# A nanobody interface on a PTS EIIA domain

The target was a PTS EIIA type-2 domain-containing protein from Levilactobacillus, possibly represented here by a single domain. The site combined a helical surface, hydrophobic and acidic in character, with adjoining loops and the N-terminal segment. All structures and outcomes described here were computed, and none came from an experiment.

Target sequence: MNDVQGTQAILVKRHLTKQQLFKRVCQALGDQAVITEPEVAVAALEERERLAETLITERVAMPHCQSAVIKQSKVVLVNCKRFPITWDDVGHQVEGLVILLLAKDAPQDQLQRITDFVRQLADSDVADSLFEEEPTAADSIEI

Starting nanobody sequence: DVQLQASGGGSVQAGGSLRLSCVASQNISSFKFTGWYRQVPGSQRERVALILGNSILYAGSVEGRFTISRDNAKNSIYLQMNNLKPEDSAVYYCRASSSGNYWGQGTQVTVSS

Co-folded model of the target and the binder:
């Protein structure tokens, strides 16, 4: 059994649009030197959203990108259950996000652990369980 | 349907260790996920460690100090807690999920400074 490693918990404490969420997440990771240019990472996430659906369950989406400005790959678990976010043009509300931020040169074993984790999320009971409880202030960035 | 019996709690000084055990009445290999949660009175329950297939997630505050494990032959789930801190004091609950959600009755962990 393998610890996923590189996860970051985020708790949403206010109503946000999708764009506002991406900006706050990328800025927080920029403050940690995980992302060198937050605005470039936001644009990469937005471009991916335009290409195809990122919803993986009725309540959970998995936005993702790979970019040179990402210096350390991260799985970001965003709990927005208290303040759901409208995720698409038809009005789907997400209560949780699994944001995958991938460095261009990520080690193969790290990519495999992330892939194995993502495969578990195909079961909606598993994906939804990640967001049933809020992370504590000690464990999360608040936005 | 499924019964979970938790044990191993107790009192320990900061820096000490405890090992929690949770024995299931049925085969644990069929569960969608299993884990340990904790709750301080007056607060929401929080996830401590979760097993999802072959993947493990830890709360940030326990990563590197706690280790979750599973022994399918004994239908048991364990939480090894090292370098305990006063803020780890809580009632610890094991959880198993399959077609339903099942919870142990809790075991108290008290860490004194």
């Amino acid at each position: 059994m393998n610890d996923v490693q590189g996860t970051q918990a985020i708790l949403v404490k206010r109503h946000l649009t999708k764009q506002q969420l991406f900006k706050r997440v990328c800025q927080a990771l920029g403050d940690q030197a995980v992302i060198t240019e937050p605005e470039v990472a936001v644009a990469a996430l937005e471009e991916r959203e335009r290409l195809a659906e990122t919803l993986i369950t009725e309540r959970v989406a998995m936005p993702h990108c790979q970019s040179a400005v990402i210096k350390q790959s991260k799985v970001v678990l965003v709990n927005c259950k208290r303040f759901p976010i409208t995720w698409d043009d038809v009005g789907h509300q997400v209560e949780g996000l699994v944001i995958l931020l991938l460095a261009k040169d990520a080690p193969q074993d790290q990519l495999q652990r992330i892939t194995d984790f993502v495969r578990q999320l195909a079961d909606s009971d598993v994906a939804d369980s990640l967001f049933e409880e809020e992370p504590t202030a000690a464990d999360s960035i608040e936005i | 349907d499924v019964q979970l019996q938790a044990s191993g709690g107790g009192s320990v000084q900061a820096g000490g260790s405890l090992r929690l055990s949770c024995v299931a009445s049925q085969n644990i290999s069929s569960f969608k996920f299993t884990g340990w949660y904790r709750q301080v009175p007056g607060s929401q329950r929080e996830r401590v460690a979760l097993i999802l297939g072959n993947s493990i997630l830890y709360a940030g505050s326990v990563e590197g100090r706690f280790t979750i494990s599973r022994d399918n032959a004994k239908n048991s789930i364990y939480l090894q807690m090292n370098n305990l801190k006063p803020e780890d004091s809580a009632v610890y609950y094991c959880r198993a999920s399959s077609s339903g959600n099942y919870w142990g009755q809790g075991t108290q962990v008290t860490v004194s400074s």

Residues are numbered sequentially along each chain, not by an antibody scheme. In the starting model, the nanobody's CDR1 and CDR2 met the helices, CDR2 also ran alongside the target's N-terminus, and CDR3 and framework residues faced target E132 and E133. Each step mutated the best design so far and was compared with it.

## CDR1 and CDR2 at the helical surface

In step 1, L52Y/A59Y was predicted to impair binding severely. Binder L52 had rested against target F117, Q120 and V126, while A59 only grazed target D139. The variant could not be placed reliably. Crowding by a tyrosine was plausible, but neither mutation could be blamed individually.

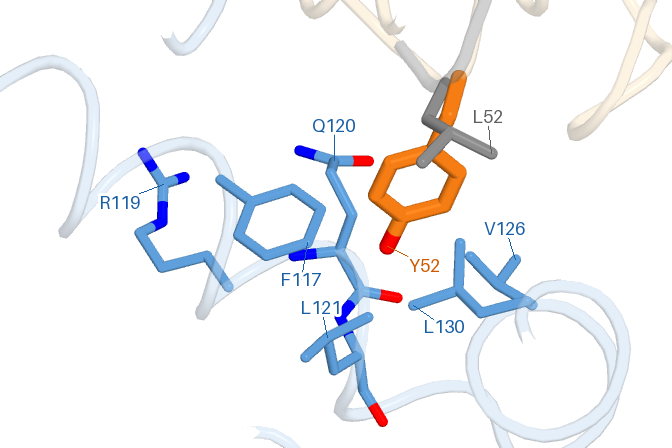
L52Y, laid onto the earlier design's pose near target F117, Q120 and V126, with the old side chain gray, the new one orange and target residues blue. Throughout, dashed lines are the polar contacts of just the one model drawn; the text follows the consensus of the predictions, so the two can differ.

Step 2, S30T, was favored by the calculation and carried forward. Neither serine nor threonine at this CDR1 position made a lasting contact with the target, so the contacts did not explain the gain.

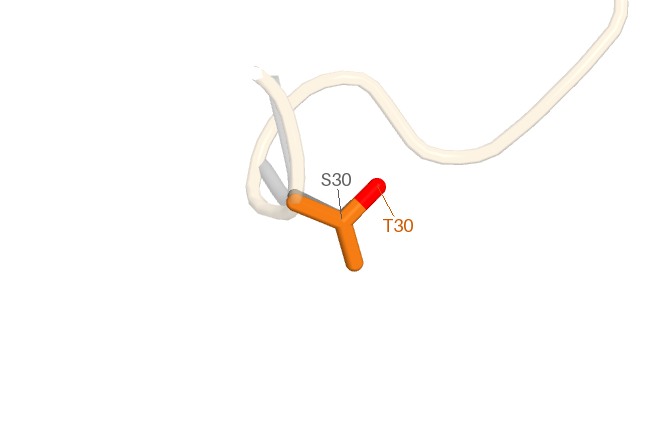
S30T, with no target residue near enough to be drawn.

With S55V in step 3, predicted affinity decreased sharply. The CDR2 serine had lain against target F117 and hydrogen-bonded to its backbone. Valine touched target D116, F117 and Q120 but had no hydroxyl, and the added contact apparently could not compensate for the missing bond.

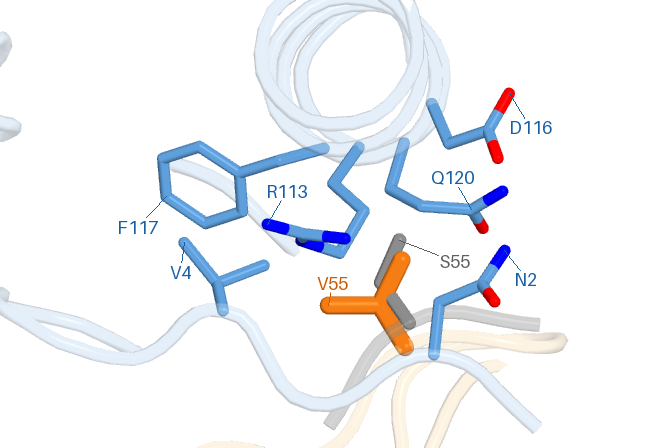
S55V beside target D116, F117 and Q120.

F33A, in step 4, was predicted to be highly damaging. The CDR1 phenylalanine had covered target V126 and S129, and with alanine no dependable binding arrangement emerged. A methyl group was probably too small to bury this patch.

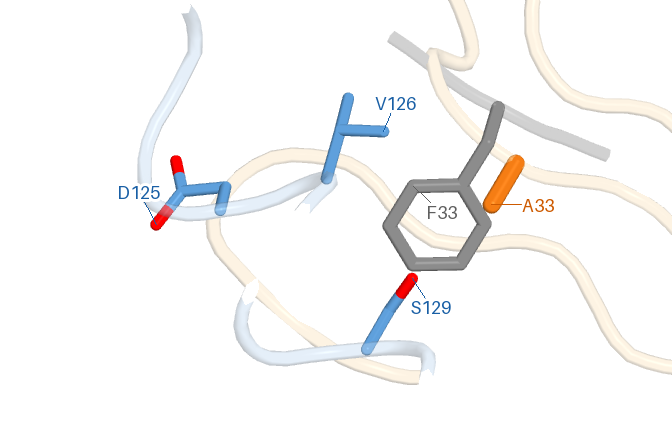
F33A near target D125, V126 and S129.

In step 5, N54G was strongly disfavored by the calculation. Binder N54 had formed a main-chain hydrogen bond with target N2, whereas the variant's position on the target was uncertain. Glycine can make the same bond, so its flexibility may have unsettled the CDR2 turn.

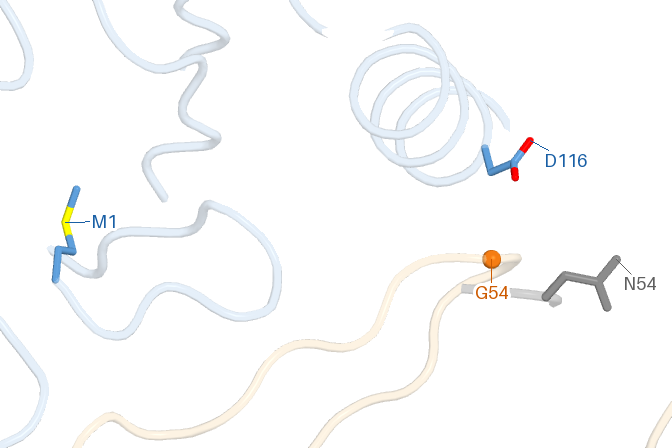
N54G near target M1 and D116.

The modelled interface improved in step 6 with L52M, which was retained. Methionine contacted the same target residues as leucine: F117, Q120 and V126. Its unbranched, flexible side chain may have fitted this largely nonpolar surface more closely.

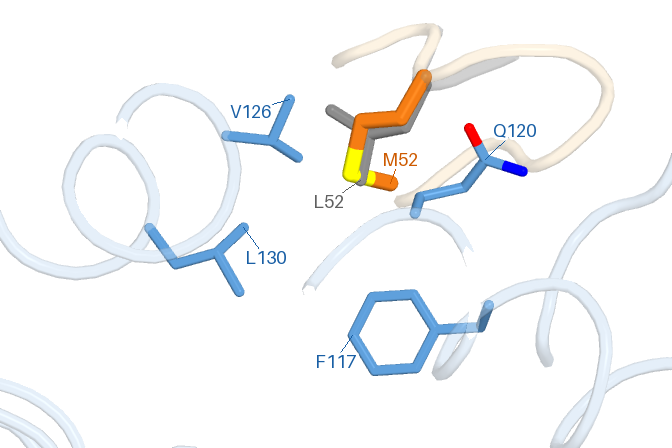
L52M among target F117, Q120, V126 and L130.

## The CDR3 loop

Step 7, S97R/N101D, was predicted to improve binding, and both mutations joined S30T and L52M in the best design so far. Binder S97 had made no persistent contact, but the long, positive arginine reached target D125 and formed a salt bridge. Position 101 stayed out of contact. Elsewhere, binder L57 shifted from target V4 and F117 toward T7 and L77. This step alone could not apportion the credit.

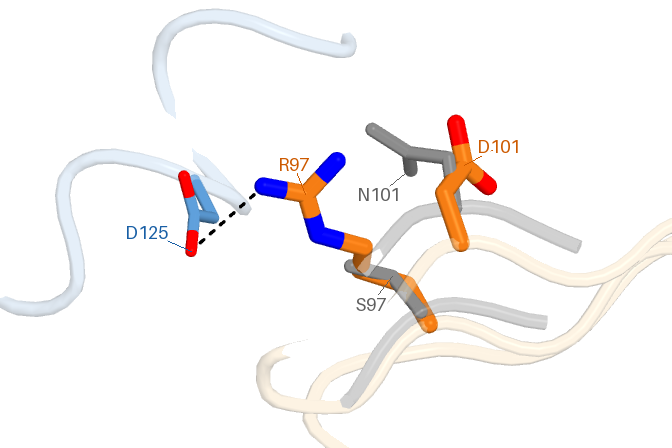
S97R/N101D, with target D125 drawn.

When step 8 introduced R97S, predicted affinity fell steeply. The reversion removed the side chain that paired with target D125, and the complex could no longer be modelled with confidence. Since binder D101 remained, the result showed that the arginine mattered in this background and that D101 did not deliver the gain by itself.

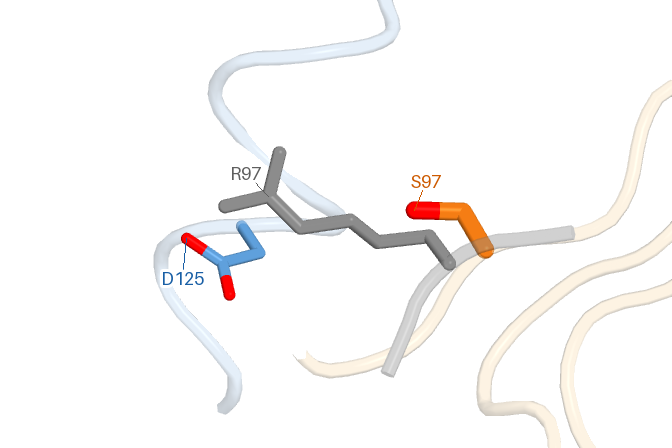
R97S beside target D125.

S98F was disfavored by the calculation in step 9. The serine had made marginal contact with target D125, and phenylalanine found no stable partner. The mutation seemed to add hydrophobic bulk with nothing to bury it against.

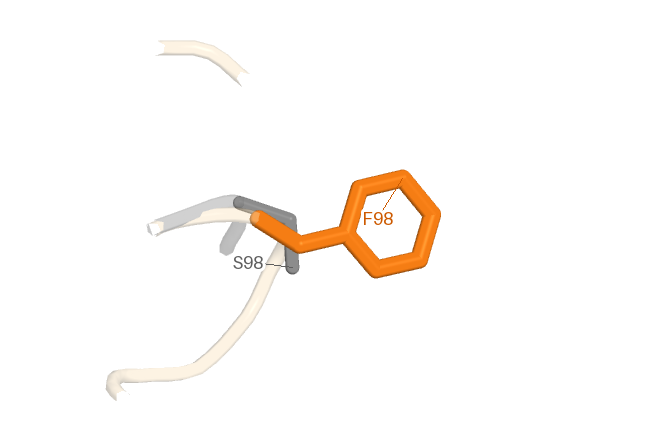
S98F, with no target residue within drawing range.

## Along CDR2

In step 10, L50I was predicted to be tolerated, with essentially no change, and was not adopted. Leucine had brushed target S129 and L130, and isoleucine brushed only L130. Such light contact probably did little to distinguish the two isomers.

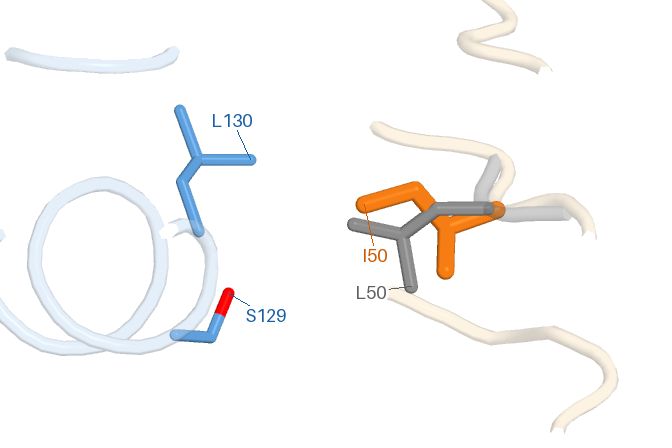
L50I near target S129 and L130.

The modelled interface deteriorated greatly with S55H in step 11. Histidine lay against target D116 and F117 but lacked the serine's hydrogen bond. Binder I51 lost target M1, and the main-chain bonds from binder N54 and I56 to target N2 and V4, respectively, disappeared. Despite new contacts by binder R47 and L57, the ring appeared to pry CDR2 away from the N-terminus.

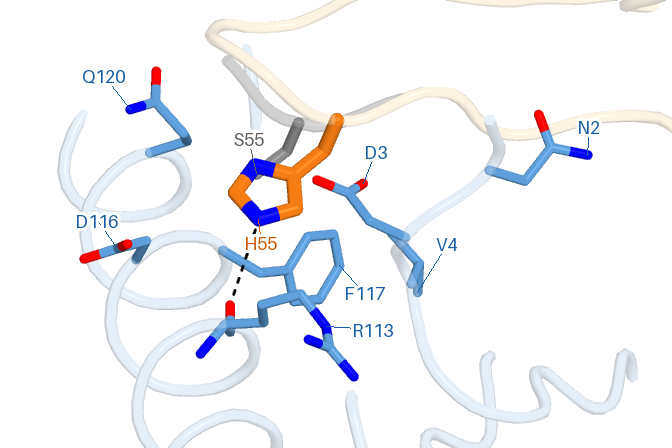
S55H near target N2, V4, D116 and F117.

Step 12, S55N, was also predicted to impair binding, though less severely. Asparagine touched target V4, D116 and F117 without reproducing the bond to the F117 backbone. All three replacements were larger than serine and lost this bond, suggesting that the position needed a compact hydroxyl-bearing side chain and that polarity alone was insufficient.

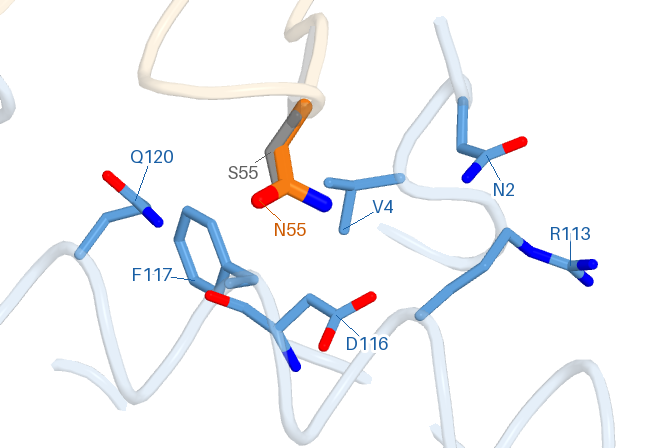
S55N near target V4, D116 and F117.

For L50W/I51Y in step 13, predicted affinity decreased substantially. Neither aromatic residue held a target contact, whereas L50 had skimmed target S129 and L130, and I51 had rested on target M1. Binder N54 and S55 lost their hydrogen bonds, R47 replaced R45 as the partner of target E133, and K32 and M52 gained contacts. The added bulk probably displaced CDR2, although the mutations were not separated.

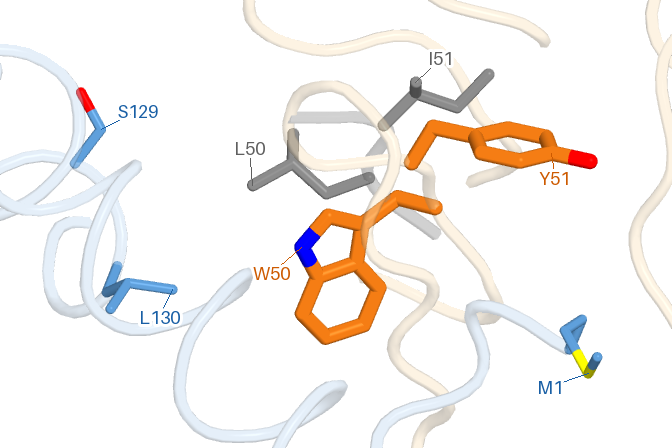
L50W/I51Y near target M1, S129 and L130.

## Across the three CDRs

In step 14, F33M/R97H was predicted to be damaging. Methionine preserved the contacts with target V126 and S129, but histidine, shorter than arginine and mostly neutral, scarcely reached target D125. The salt bridge from position 97 was lost, binder K32 loosened against D125, and binder L57 returned to target V4 and F117. Weaker charge pairing was a likely cause, though F33M may have contributed.

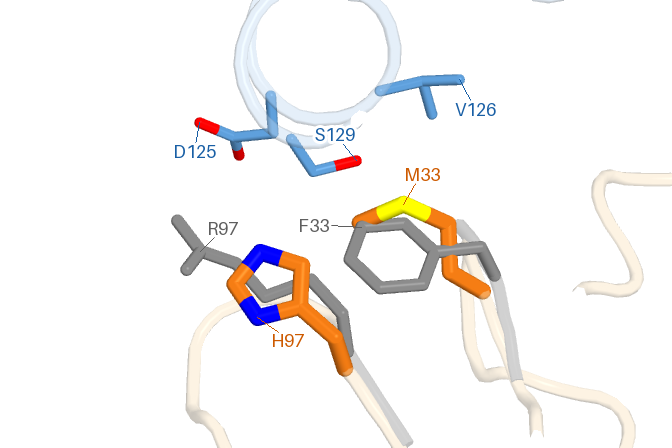
F33M/R97H near target D125, V126 and S129.

The calculation strongly disfavored F33G/M52W in step 15. Binder F33 and M52 had shared target V126 and covered its surroundings, and the variant yielded no trustworthy placement. Enlarging one side chain did not make up for deleting the other, and either change could have been responsible.

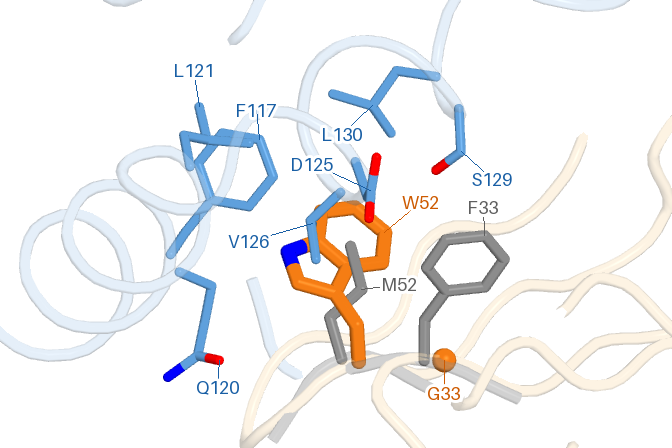
F33G/M52W near target F117, Q120, V126 and S129.

L57F, in step 16, was predicted to impair binding greatly. Phenylalanine contacted target T7 and L77 just as leucine had, and binder R47 even gained a hydrogen bond to the backbone of target S129. These contacts did not explain the loss, although the rigid ring may have fitted poorly.

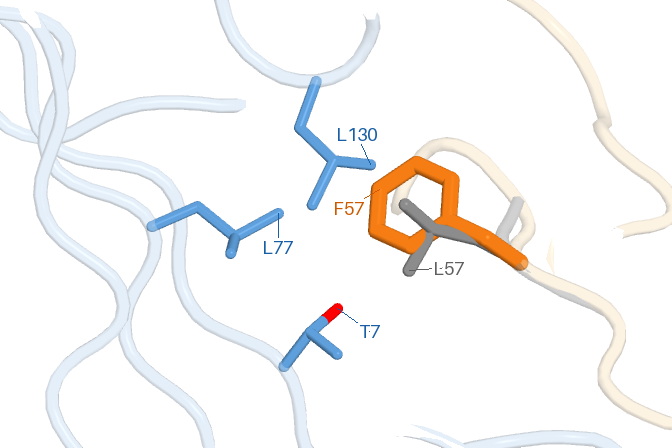
L57F beside target T7, L77 and L130.

With I56G in step 17, the modelled interface deteriorated. Glycine kept the main-chain bond with target V4 and gained a bond to target D3, but lost isoleucine's contact with target M1 and its bond with N2. Binder E63 exchanged an unfavorable approach to D3 for a bond to the backbone of target G6. The nonpolar contact and strand-stabilizing shape of isoleucine were presumably worth more.

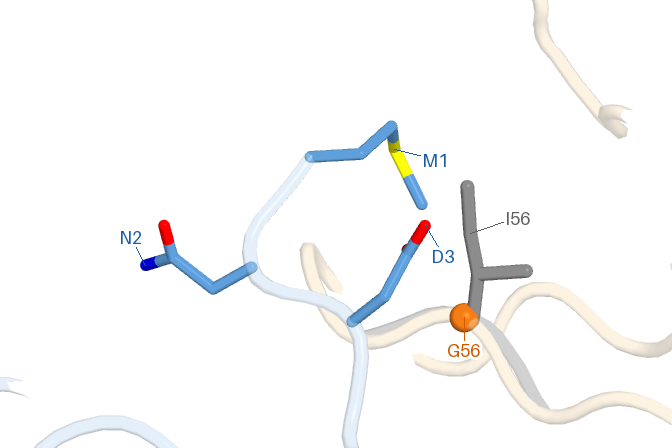
I56G alongside target M1, N2 and D3.

Step 18, F33M/R95F, brought a large decrease in predicted affinity. Methionine again contacted target V126 and S129, but phenylalanine in CDR3 abandoned the salt bridge to target E132. Binder R45 lost its salt bridge to target E133, and K32 and R47 lost packing, while R97 gained a bond to the backbone of target D125. Removing a positive charge beside the acidic loop probably hurt, but F33M was never tested alone.

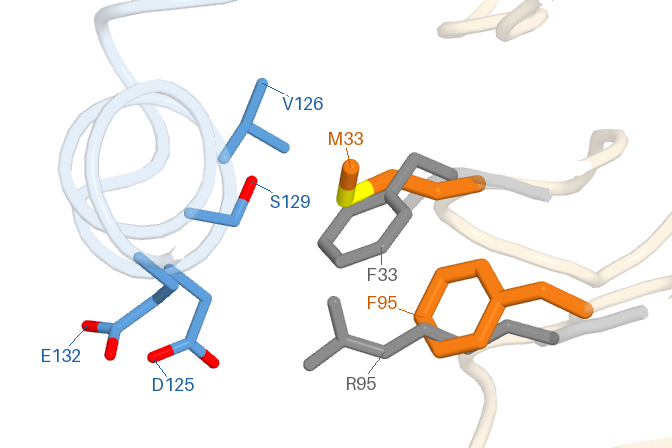
F33M/R95F near target V126, S129 and E132.

## What the target wants from a binder

The best design overall was S30T/L52M/S97R/N101D, obtained in step 7. It had a confidently modelled interface and was predicted to bind far better than the starting nanobody.

Final nanobody sequence: DVQLQASGGGSVQAGGSLRLSCVASQNISTFKFTGWYRQVPGSQRERVALIMGNSILYAGSVEGRFTISRDNAKNSIYLQMNNLKPEDSAVYYCRARSSGDYWGQGTQVTVSS

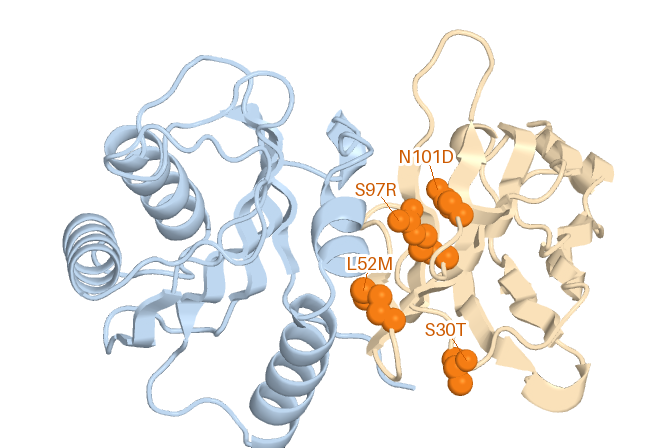
The whole final complex, with the target pale blue, the binder pale orange and side chains that differ from the start shown as orange spheres.

The predictions favored well-fitted hydrophobic side chains over the target's helices: phenylalanine at binder position 33 against target V126 and S129, and methionine at 52 against target F117, Q120 and V126. Around this core they favored long, positive side chains, most clearly binder R97 opposite target D125. Binder K32, R95 and R45 added salt bridges to target D123 and D125, E132, and E133, respectively.

Along CDR2, the calculations preferred the native N54 and I56 for main-chain pairing with the target's N-terminus, S55 for its bond to target F117, and leucine at 57 against target T7 and L77. Threonine was preferred at binder position 30, for no evident reason.

The changes to avoid, by these predictions, were alanine at 33, glycine at 54 or 56, larger residues at 55, and loss of the arginines facing the acidic patches. Every variant that introduced an aromatic ring into CDR2 or CDR3 was also disfavored, although several carried a second mutation.